# Shaping a minibinder against an ABM domain

The binder covers a face of the target where hydrophobic side chains lie across a β-sheet, with an exposed strand edge and a helix alongside. The target is an ABM domain-containing protein from Didymodactylos carnosus, and the binder is a helical protein of 91 residues. All structures and binding effects here are computed predictions, not measurements.

Target sequence: MNSVVLPLVVDVYAKPDKIEHVKQVLFDLIEPARKSEGCMKYRLYENVVDAAHFTIVTQWASEDAYEDHLQSDCVKKATELLKDDFSKPADVKKYKHVHLDRGSNKKTKNSSTFCIIL

Starting binder: GLSPEFVERRLAEFRALVEARDVEGFRKAFYGVFFYLSLLEEVEYIEIVREFLREQIEQGNEPAAEMLKLVNGMNPIFTPEDREERRRRLQ

Folding the sequences together gives this model.
Amino acid sequence: MNSVVLPLVVDVYAKPDKIEHVKQVLFDLIEPARKSEGCMKYRLYENVVDAAHFTIVTQWASEDAYEDHLQSDCVKKATELLKDDFSKPADVKKYKHVHLDRGSNKKTKNSSTFCIIL
Amino acid sequence: GLSPEFVERRLAEFRALVEARDVEGFRKAFYGVFFYLSLLEEVEYIEIVREFLREQIEQGNEPAAEMLKLVNGMNPIFTPEDREERRRRLQ
């Protein structure tokens, strides 16, 4: 199978009276998400200027790994716990990961590549 | 990770946007590269940007204050495992 690494950023916006609840549910999701097969990075950020704004920065070994995560019990539980708790729909951004040539050996003759950030 | 040349180019881009007082351009570049900065796990790069913004504010660049709010507003929420990993890397 040709696995293409999937970098993905999720921005969520809690309703004002739900901020601490949203924060706790998102925090509790970190460890289960990291144990998901194919999860390479999963990190939660809060915006201290906008307390309702949270960002999840993730990297998955493949789109299939991400889709399996979405169907997991931990995500389904978090989704139900957060039902009606957002002031607007979550914003999911998928990025195209340009493979950096990390081989120091023979596979990198013209090895300069740039990460392309959308 | 990221190559030193990539990081230097991004820092130069941020500096140029700050000098141009281009808050929206800065916002787009910061959020557009934020994923990769988080992969670096290096507070040093973010602190370089903060320091430059503070210098610009001191020189009267009022839009740099808004940019600094954007940078300061993205705080990682660390698990206990994250804190232990960071401690090991700093030794």

At the start, binder Phe34 and Phe35 rest on the sheet, both touching target Val57. A binder loop, residues 74 to 79, follows the strand edge and reaches the target's helix, while binder Glu41 and Asp82 form salt bridges. Each mutant is made from the running best, initially this design, and compared with it. Edits always refer to the binder.

## 1. I77L + T79A

Does I77L + T79A strengthen or weaken the predicted complex? It weakens it. Binder Ile77 normally nestles among target Lys23, Phe27, Leu44 and Glu46 and makes a backbone hydrogen bond with Leu44, while binder Thr79 leans on target Phe27 and Ile30. The mutant cannot be placed reliably, so its contacts are unknown. Both edits remove a β-branched side chain, which may help hold the loop extended.

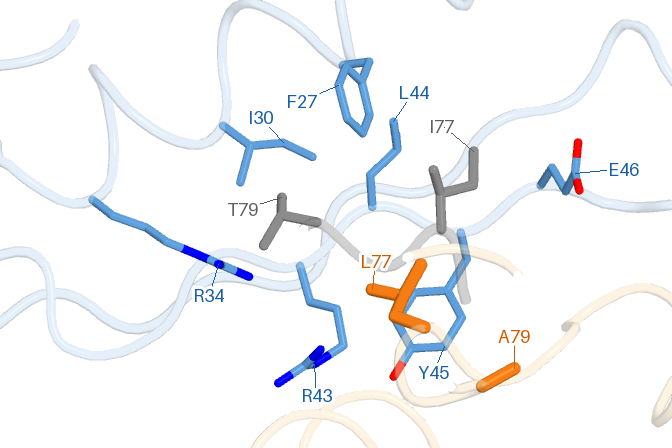
I77L + T79A overlaid on the earlier pose near target Phe27, Ile30 and Leu44, with old side chains gray, new ones orange and target residues blue. Each close-up shows one of several predicted models, with close polar atoms joined by dashes; the discussion ignores those that don't recur across predictions.

## 2. F34Y + T79E

Up, down or flat: predicted binding after F34Y + T79E? Down, and the binding position becomes uncertain. The first edit adds a hydroxyl to a ring lying against target Tyr45 and Val57. The second puts a charge where threonine meets target Phe27 and Ile30. Either could be costly, since polar groups give up water to enter a greasy contact.

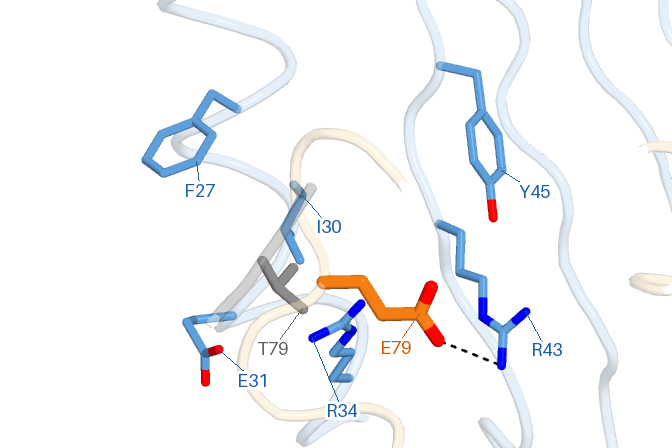
T79E beside target Phe27, Ile30, Glu31 and Arg34.

## 3. Y31H + K69R

Would you keep Y31H + K69R or drop it? Either way, predicted binding hardly shifts, and the starting design stays. Binder Tyr31 only grazes target Asn47 and Tyr95, and histidine grazes His53 instead. Lysine and arginine at 69 both just brush target Val49. Trading one marginal contact for another seems to count for little.

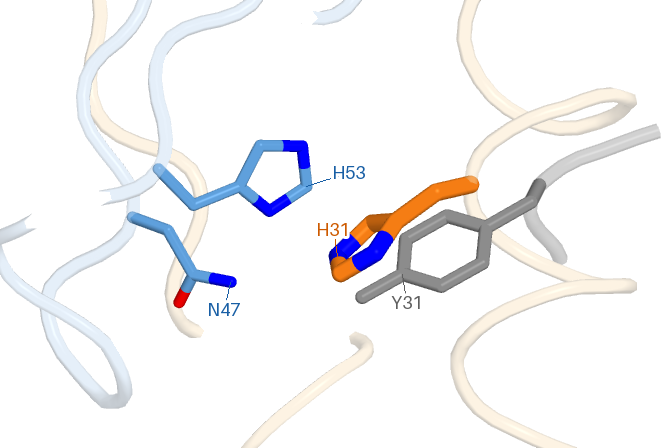
Y31H near target Asn47 and His53.

## 4. F35L + S38A

Please excuse the basic question, but what does F35L + S38A do to predicted affinity? It leaves it about the same, so neither edit is retained. Binder Phe35 covers target Pro7, Val9, Val57 and Thr58, whereas leucine only skims Val9 and Thr55. Position 38 exchanges contact with target Tyr45 for a backbone hydrogen bond to Lys41. That bond may offset the lost packing, though the two effects cannot be separated.

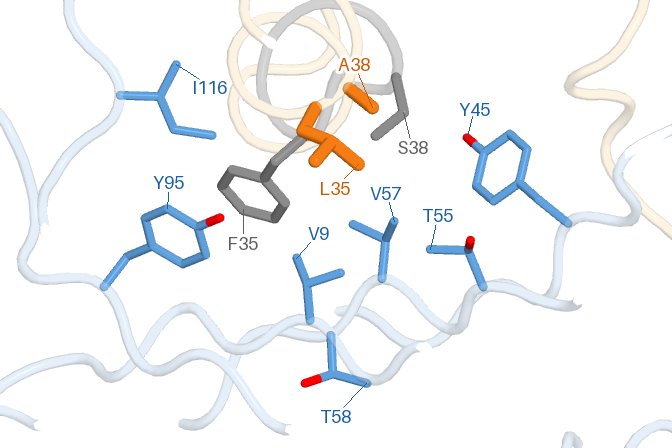
F35L + S38A with target Val9, Tyr45, Thr55 and Val57.

## 5. R9N + T79I

Tighter or looser binding after R9N + T79I? Looser, by prediction, with no dependable pose. Binder Arg9 has no lasting target contact here, though asparagine could destabilize its helix. Isoleucine looks a natural partner for target Phe27 and Ile30, but it is bulkier than threonine and lacks the hydroxyl. Position 79 may need more than hydrophobicity.

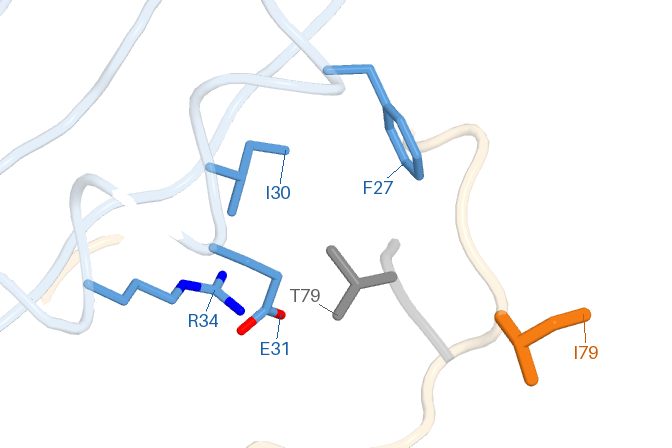
T79I overlaid on the earlier pose, near target Phe27, Ile30 and Glu31.

## 6. Y31N + I77Y

What does Y31N + I77Y do to the binder's predicted affinity? It lowers it, and the mutant finds no convincing placement. Position 31 has already accepted histidine, so suspicion leans toward 77. A tyrosine ring may fit poorly in the niche that isoleucine fills between target Phe27 and Leu44, although asparagine could also weaken the helix around 31.

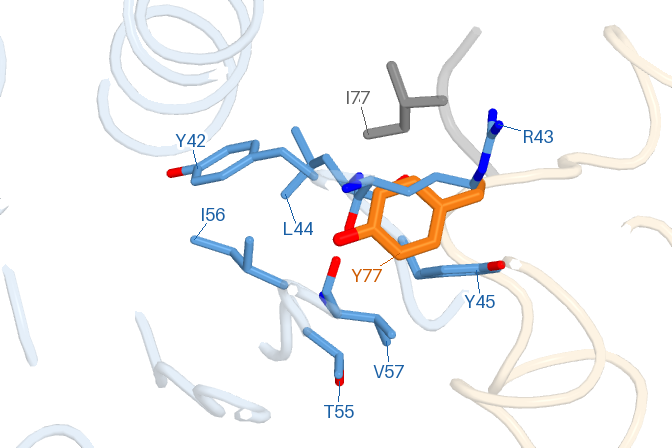
I77Y overlaid on the earlier pose, with target Arg43, Leu44 and Tyr45.

## 7. R9E + F78P

Does R9E + F78P strengthen or weaken the modelled complex? It weakens it, leaving the pose unresolved. Binder Arg9 makes no steady contact and Phe78 only brushes target Phe27 and Arg43, so lost contacts explain little. Proline restricts the backbone, however, and might distort the loop between binder Ile77 and Thr79.

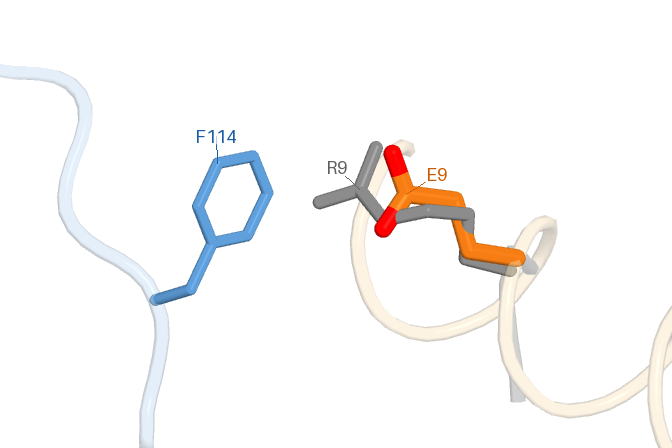
R9E overlaid on the earlier pose, near target Phe114.

## 8. Y36W + D82P

Is predicted binding up, down or flat after Y36W + D82P? Down, again without a trustworthy pose. Binder Tyr36 makes only glancing contact with target His97, but Asp82 forms salt bridges with target Arg34 and Arg43. Proline removes that charge and may disturb the binder's last helix. This is the likelier cause, though the larger tryptophan could contribute.

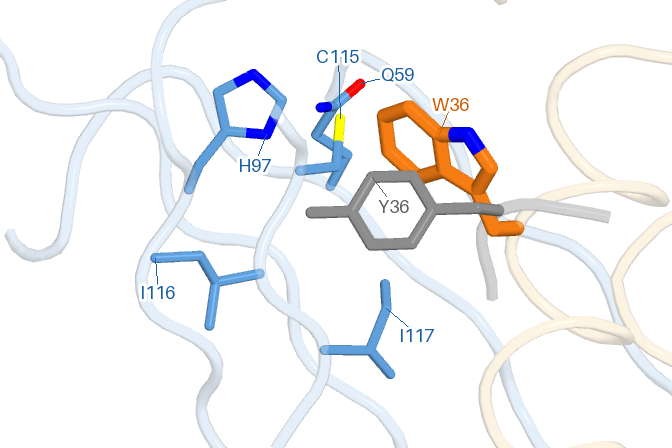
Y36W overlaid on the earlier pose, near target Gln59 and His97.

## 9. A29Y + R83E

Would you keep the A29Y + R83E mutant or drop it? Keep it; predicted binding improves greatly, and this becomes the running best. Neither position steadily touches the target before or after, so direct contacts do not explain the gain.

Instead, the binder shifts. Its Tyr36 now lies against target Leu100, and its Asn72 packs against target Val48, taking over a backbone hydrogen bond from binder Gly73. The salt bridge from binder Glu41 to target Lys41 is lost. The edits may act through the binder's own shape or charge balance.

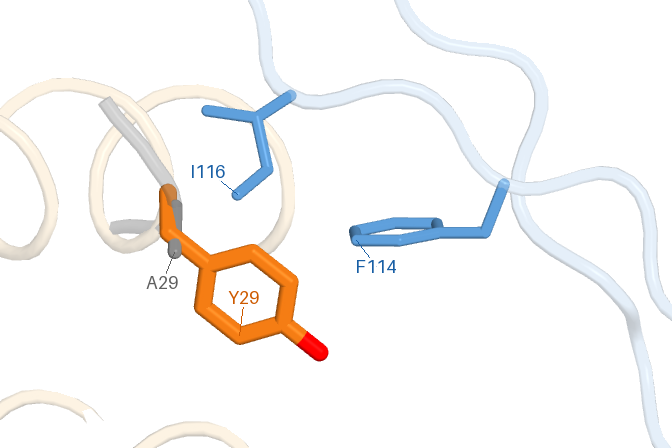
A29Y near target Phe114 and Ile116, with the old binder overlaid on the new pose.

## 10. R9E + N75S

Another basic question: what does R9E + N75S do to predicted affinity? It reduces it sharply. In the running best, binder Arg9 forms a salt bridge with target Asp101, which glutamate cannot make. Serine at 75 keeps the backbone bond to target Glu46 but loses asparagine's additional hydrogen bond and its packing on Glu46 and Val48. The pose moves, and the recently gained contacts of binder Tyr36 and Asn72 disappear.

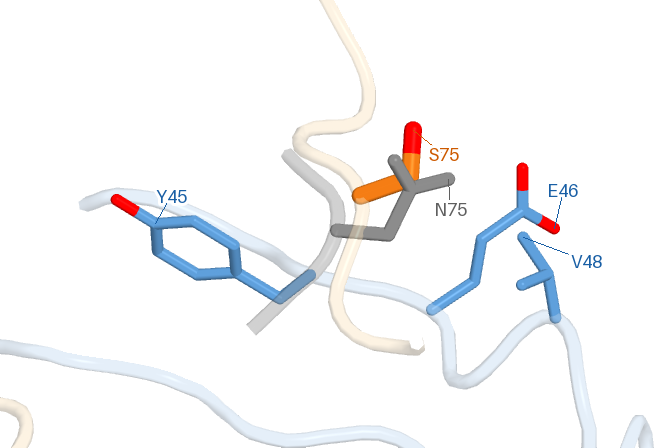
N75S beside target Tyr45, Glu46 and Val48.

## 11. F34M + N75S

Tighter or looser binding after F34M + N75S? Tighter, the prediction says, and both edits join the running best. Flexible methionine at 34 settles against target Val57, where phenylalanine was touching Tyr45. Ser75 holds the backbone bond to target Glu46 and packs against it. Elsewhere, binder Arg10 reaches target Leu100 and binder Tyr29 reaches Val98.

Serine is evidently tolerable in this company. That points toward R9E as the trouble in the previous mutant, unless methionine is compensating here.

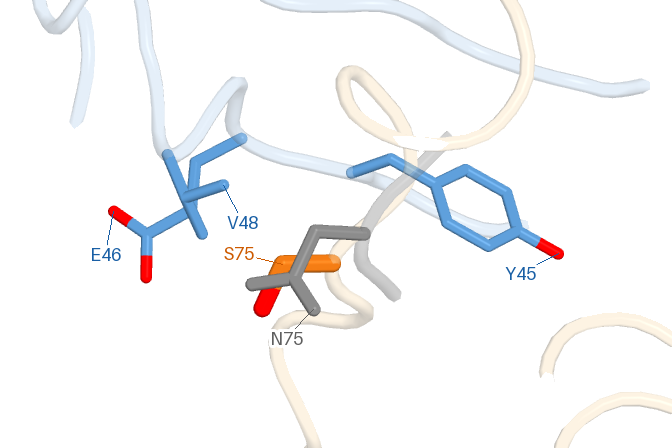
N75S with target Tyr45, Glu46 and Val48.

## 12. T79D + E81Y

What does T79D + E81Y do to the binder's expected affinity? It lowers it a great deal, and no reliable pose emerges. Replacing binder Glu81 should relieve repulsion from target Glu31, but aspartate at 79 brings a new charge to target Phe27 and Ile30. Alanine, glutamate, isoleucine and aspartate at 79 have all accompanied losses. Threonine's small, partly polar shape probably suits this spot, though each mutant carries a second edit.

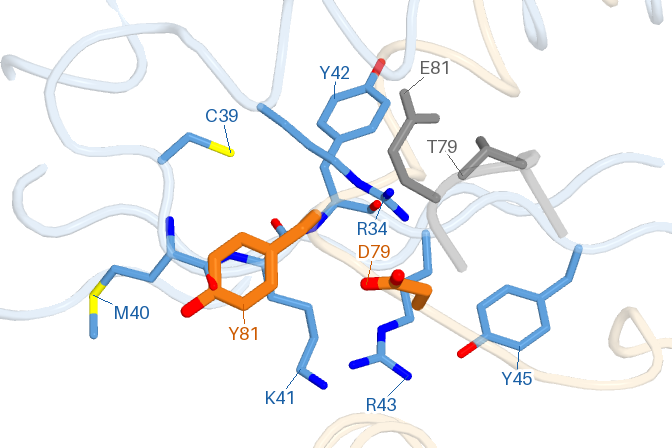
T79D + E81Y overlaid on the earlier pose, with target Arg34, Lys41, Arg43 and Tyr45.

## 13. Y31F + Y36E

Does Y31F + Y36E strengthen or weaken the predicted complex? It strengthens it considerably, giving a new running best. Binder residue 31 by now sits against target Val9, Val57 and Tyr95, and phenylalanine keeps those contacts without a hydroxyl to accommodate. Glu36 preserves tyrosine's hydrogen bond to target His97 and its packing on His97 and Leu100, but gives up a bond to the Val98 backbone.

Binder Gly32 now makes a backbone hydrogen bond with target Val98, binder Val33 packs against Val98, and binder Arg27 meets target Tyr95. The pair may let this helix seat more closely. The gain comes despite lost contacts, including binder Arg9's salt bridge, so that bridge is not essential.

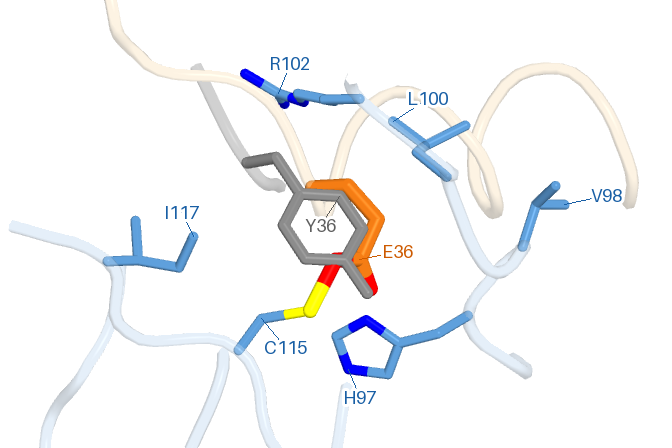
Y36E among target His97, Val98, Leu100 and Arg102.

## 14. F35N + E36F

Up, down or flat: modelled binding after F35N + E36F? Down. Binder Phe35 spans target Pro7, Val9, Val57, Tyr95 and His97, and asparagine replaces all that with a backbone hydrogen bond to Gln59. Phenylalanine at 36 cannot hydrogen-bond to target His97 and makes no steady contact. Binder Gly32 also loses its bond to Val98, and new contacts with target Lys41 and Tyr45 apparently fail to compensate.

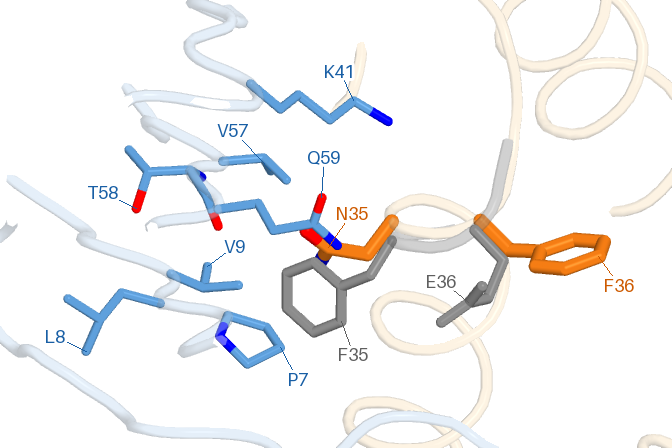
F35N + E36F with target Pro7, Val9, Val57 and Gln59.

## 15. E36Q + S38K

Would you keep E36Q + S38K or drop it? Drop it; predicted binding suffers badly. Glutamine still lies against target His97 and Leu100 but loses the His97 hydrogen bond. Binder Ser38 merely brushes target Arg43, whereas lysine brings a like charge close to it. Both edits make the binder more positive near basic target residues, a plausible reason for the loss.

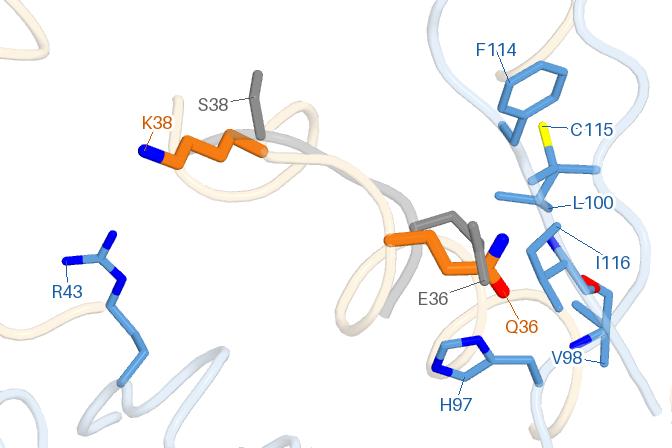
E36Q + S38K near target Arg43, His97 and Leu100.

## 16. F35I + E83A

Forgive the simple question, but what does F35I + E83A do to computed affinity? It reduces it greatly. Isoleucine retains target Pro7 and Val57 but misses Val9, Tyr95 and His97, while position 83 has no steady contact either way. Leucine at 35 was tolerated earlier, when phenylalanine did not pack on Tyr95 or His97, so the ring may matter more in this pose. Losing Glu83 could also undo part of the gain from mutant 9.

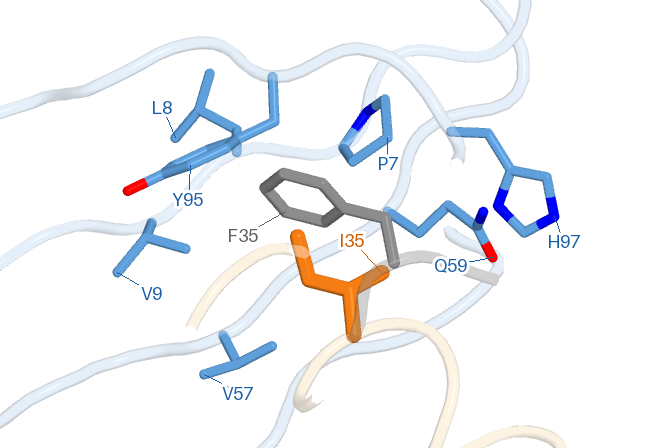
F35I with target Pro7, Val9, Val57, Tyr95 and His97.

## 17. F6A + I77M

Tighter or looser predicted binding after F6A + I77M? Much looser. Alanine gives up binder Phe6's contact with target Leu100. Methionine keeps most of isoleucine's contacts, including the backbone bond to target Leu44, but loses Tyr45. The pose shifts, and binder Glu36 no longer hydrogen-bonds to target His97. Small losses at opposite ends of the interface may together unseat the binder.

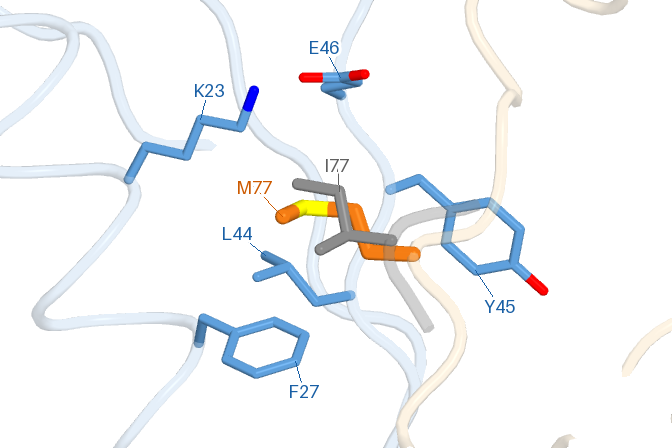
I77M among target Lys23, Phe27, Leu44, Tyr45 and Glu46.

## 18. E42F + E81M

What does E42F + E81M do to the binder's modelled affinity? It lowers it. Binder Glu42 forms a salt bridge with target Arg43 and a hydrogen bond with Tyr45, and phenylalanine keeps only the packing against Tyr45. Methionine at 81 removes the like charge beside target Glu31 but makes little contact. Any relief there seems too small to repay the lost polar bonds.

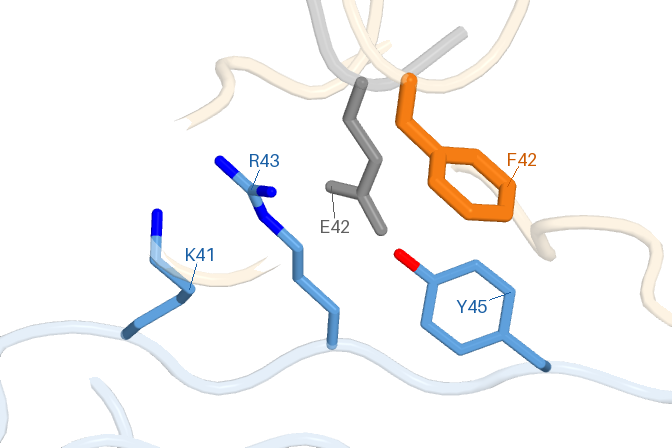
E42F beside target Lys41, Arg43 and Tyr45.

## What this target wants

The best design is mutant 13, which carries A29Y + Y31F + F34M + Y36E + N75S + R83E. It has a confidently modelled interface and is predicted to bind far better than the start.

Final binder: GLSPEFVERRLAEFRALVEARDVEGFRKYFFGVMFELSLLEEVEYIEIVREFLREQIEQGNEPAAEMLKLVNGMSPIFTPEDEEERRRRLQ

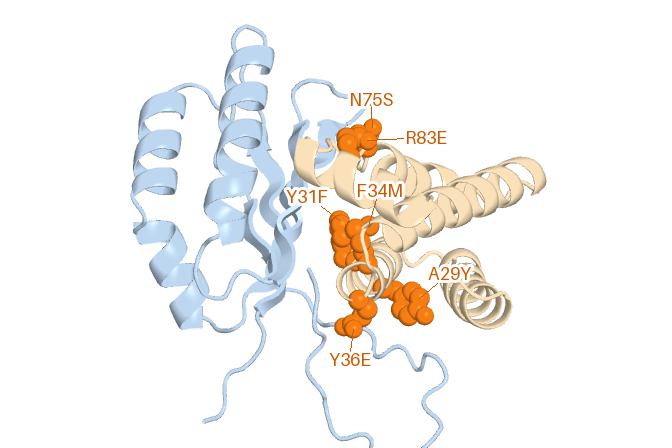
The whole final complex, with the target pale blue, the binder pale orange and side chains that differ from the start shown as orange spheres.

Since edits come in pairs, single-position preferences remain inferences. On the sheet, the predictions favor phenylalanines at binder positions 31 and 35, covering target Val9, Val57 and Tyr95. Next to them, they favor Gly32 bonding to the backbone of target Val98, Glu36 hydrogen-bonding to His97, and the hydrophobic Phe6 and Val33 against Leu100.

Along the strand edge, they favor backbone hydrogen bonds from binder residues 75 and 77 to target Glu46 and Leu44. Isoleucine at 77 and threonine at 79 suit the patch around target Phe27, with Thr79 also hydrogen-bonding to Glu31. Acidic side chains at binder 41, 42 and 82 match target Arg102, Arg43 and Arg34, respectively.

The predictions disfavor positive charge near target Arg43, proline at binder 78 or 82, replacing Ile77 or Thr79, and shrinking Phe35 once it reaches target Tyr95 and His97. They also favor keeping binder Tyr29 and Glu83 together, a pair that improves the model before either steadily touches the target.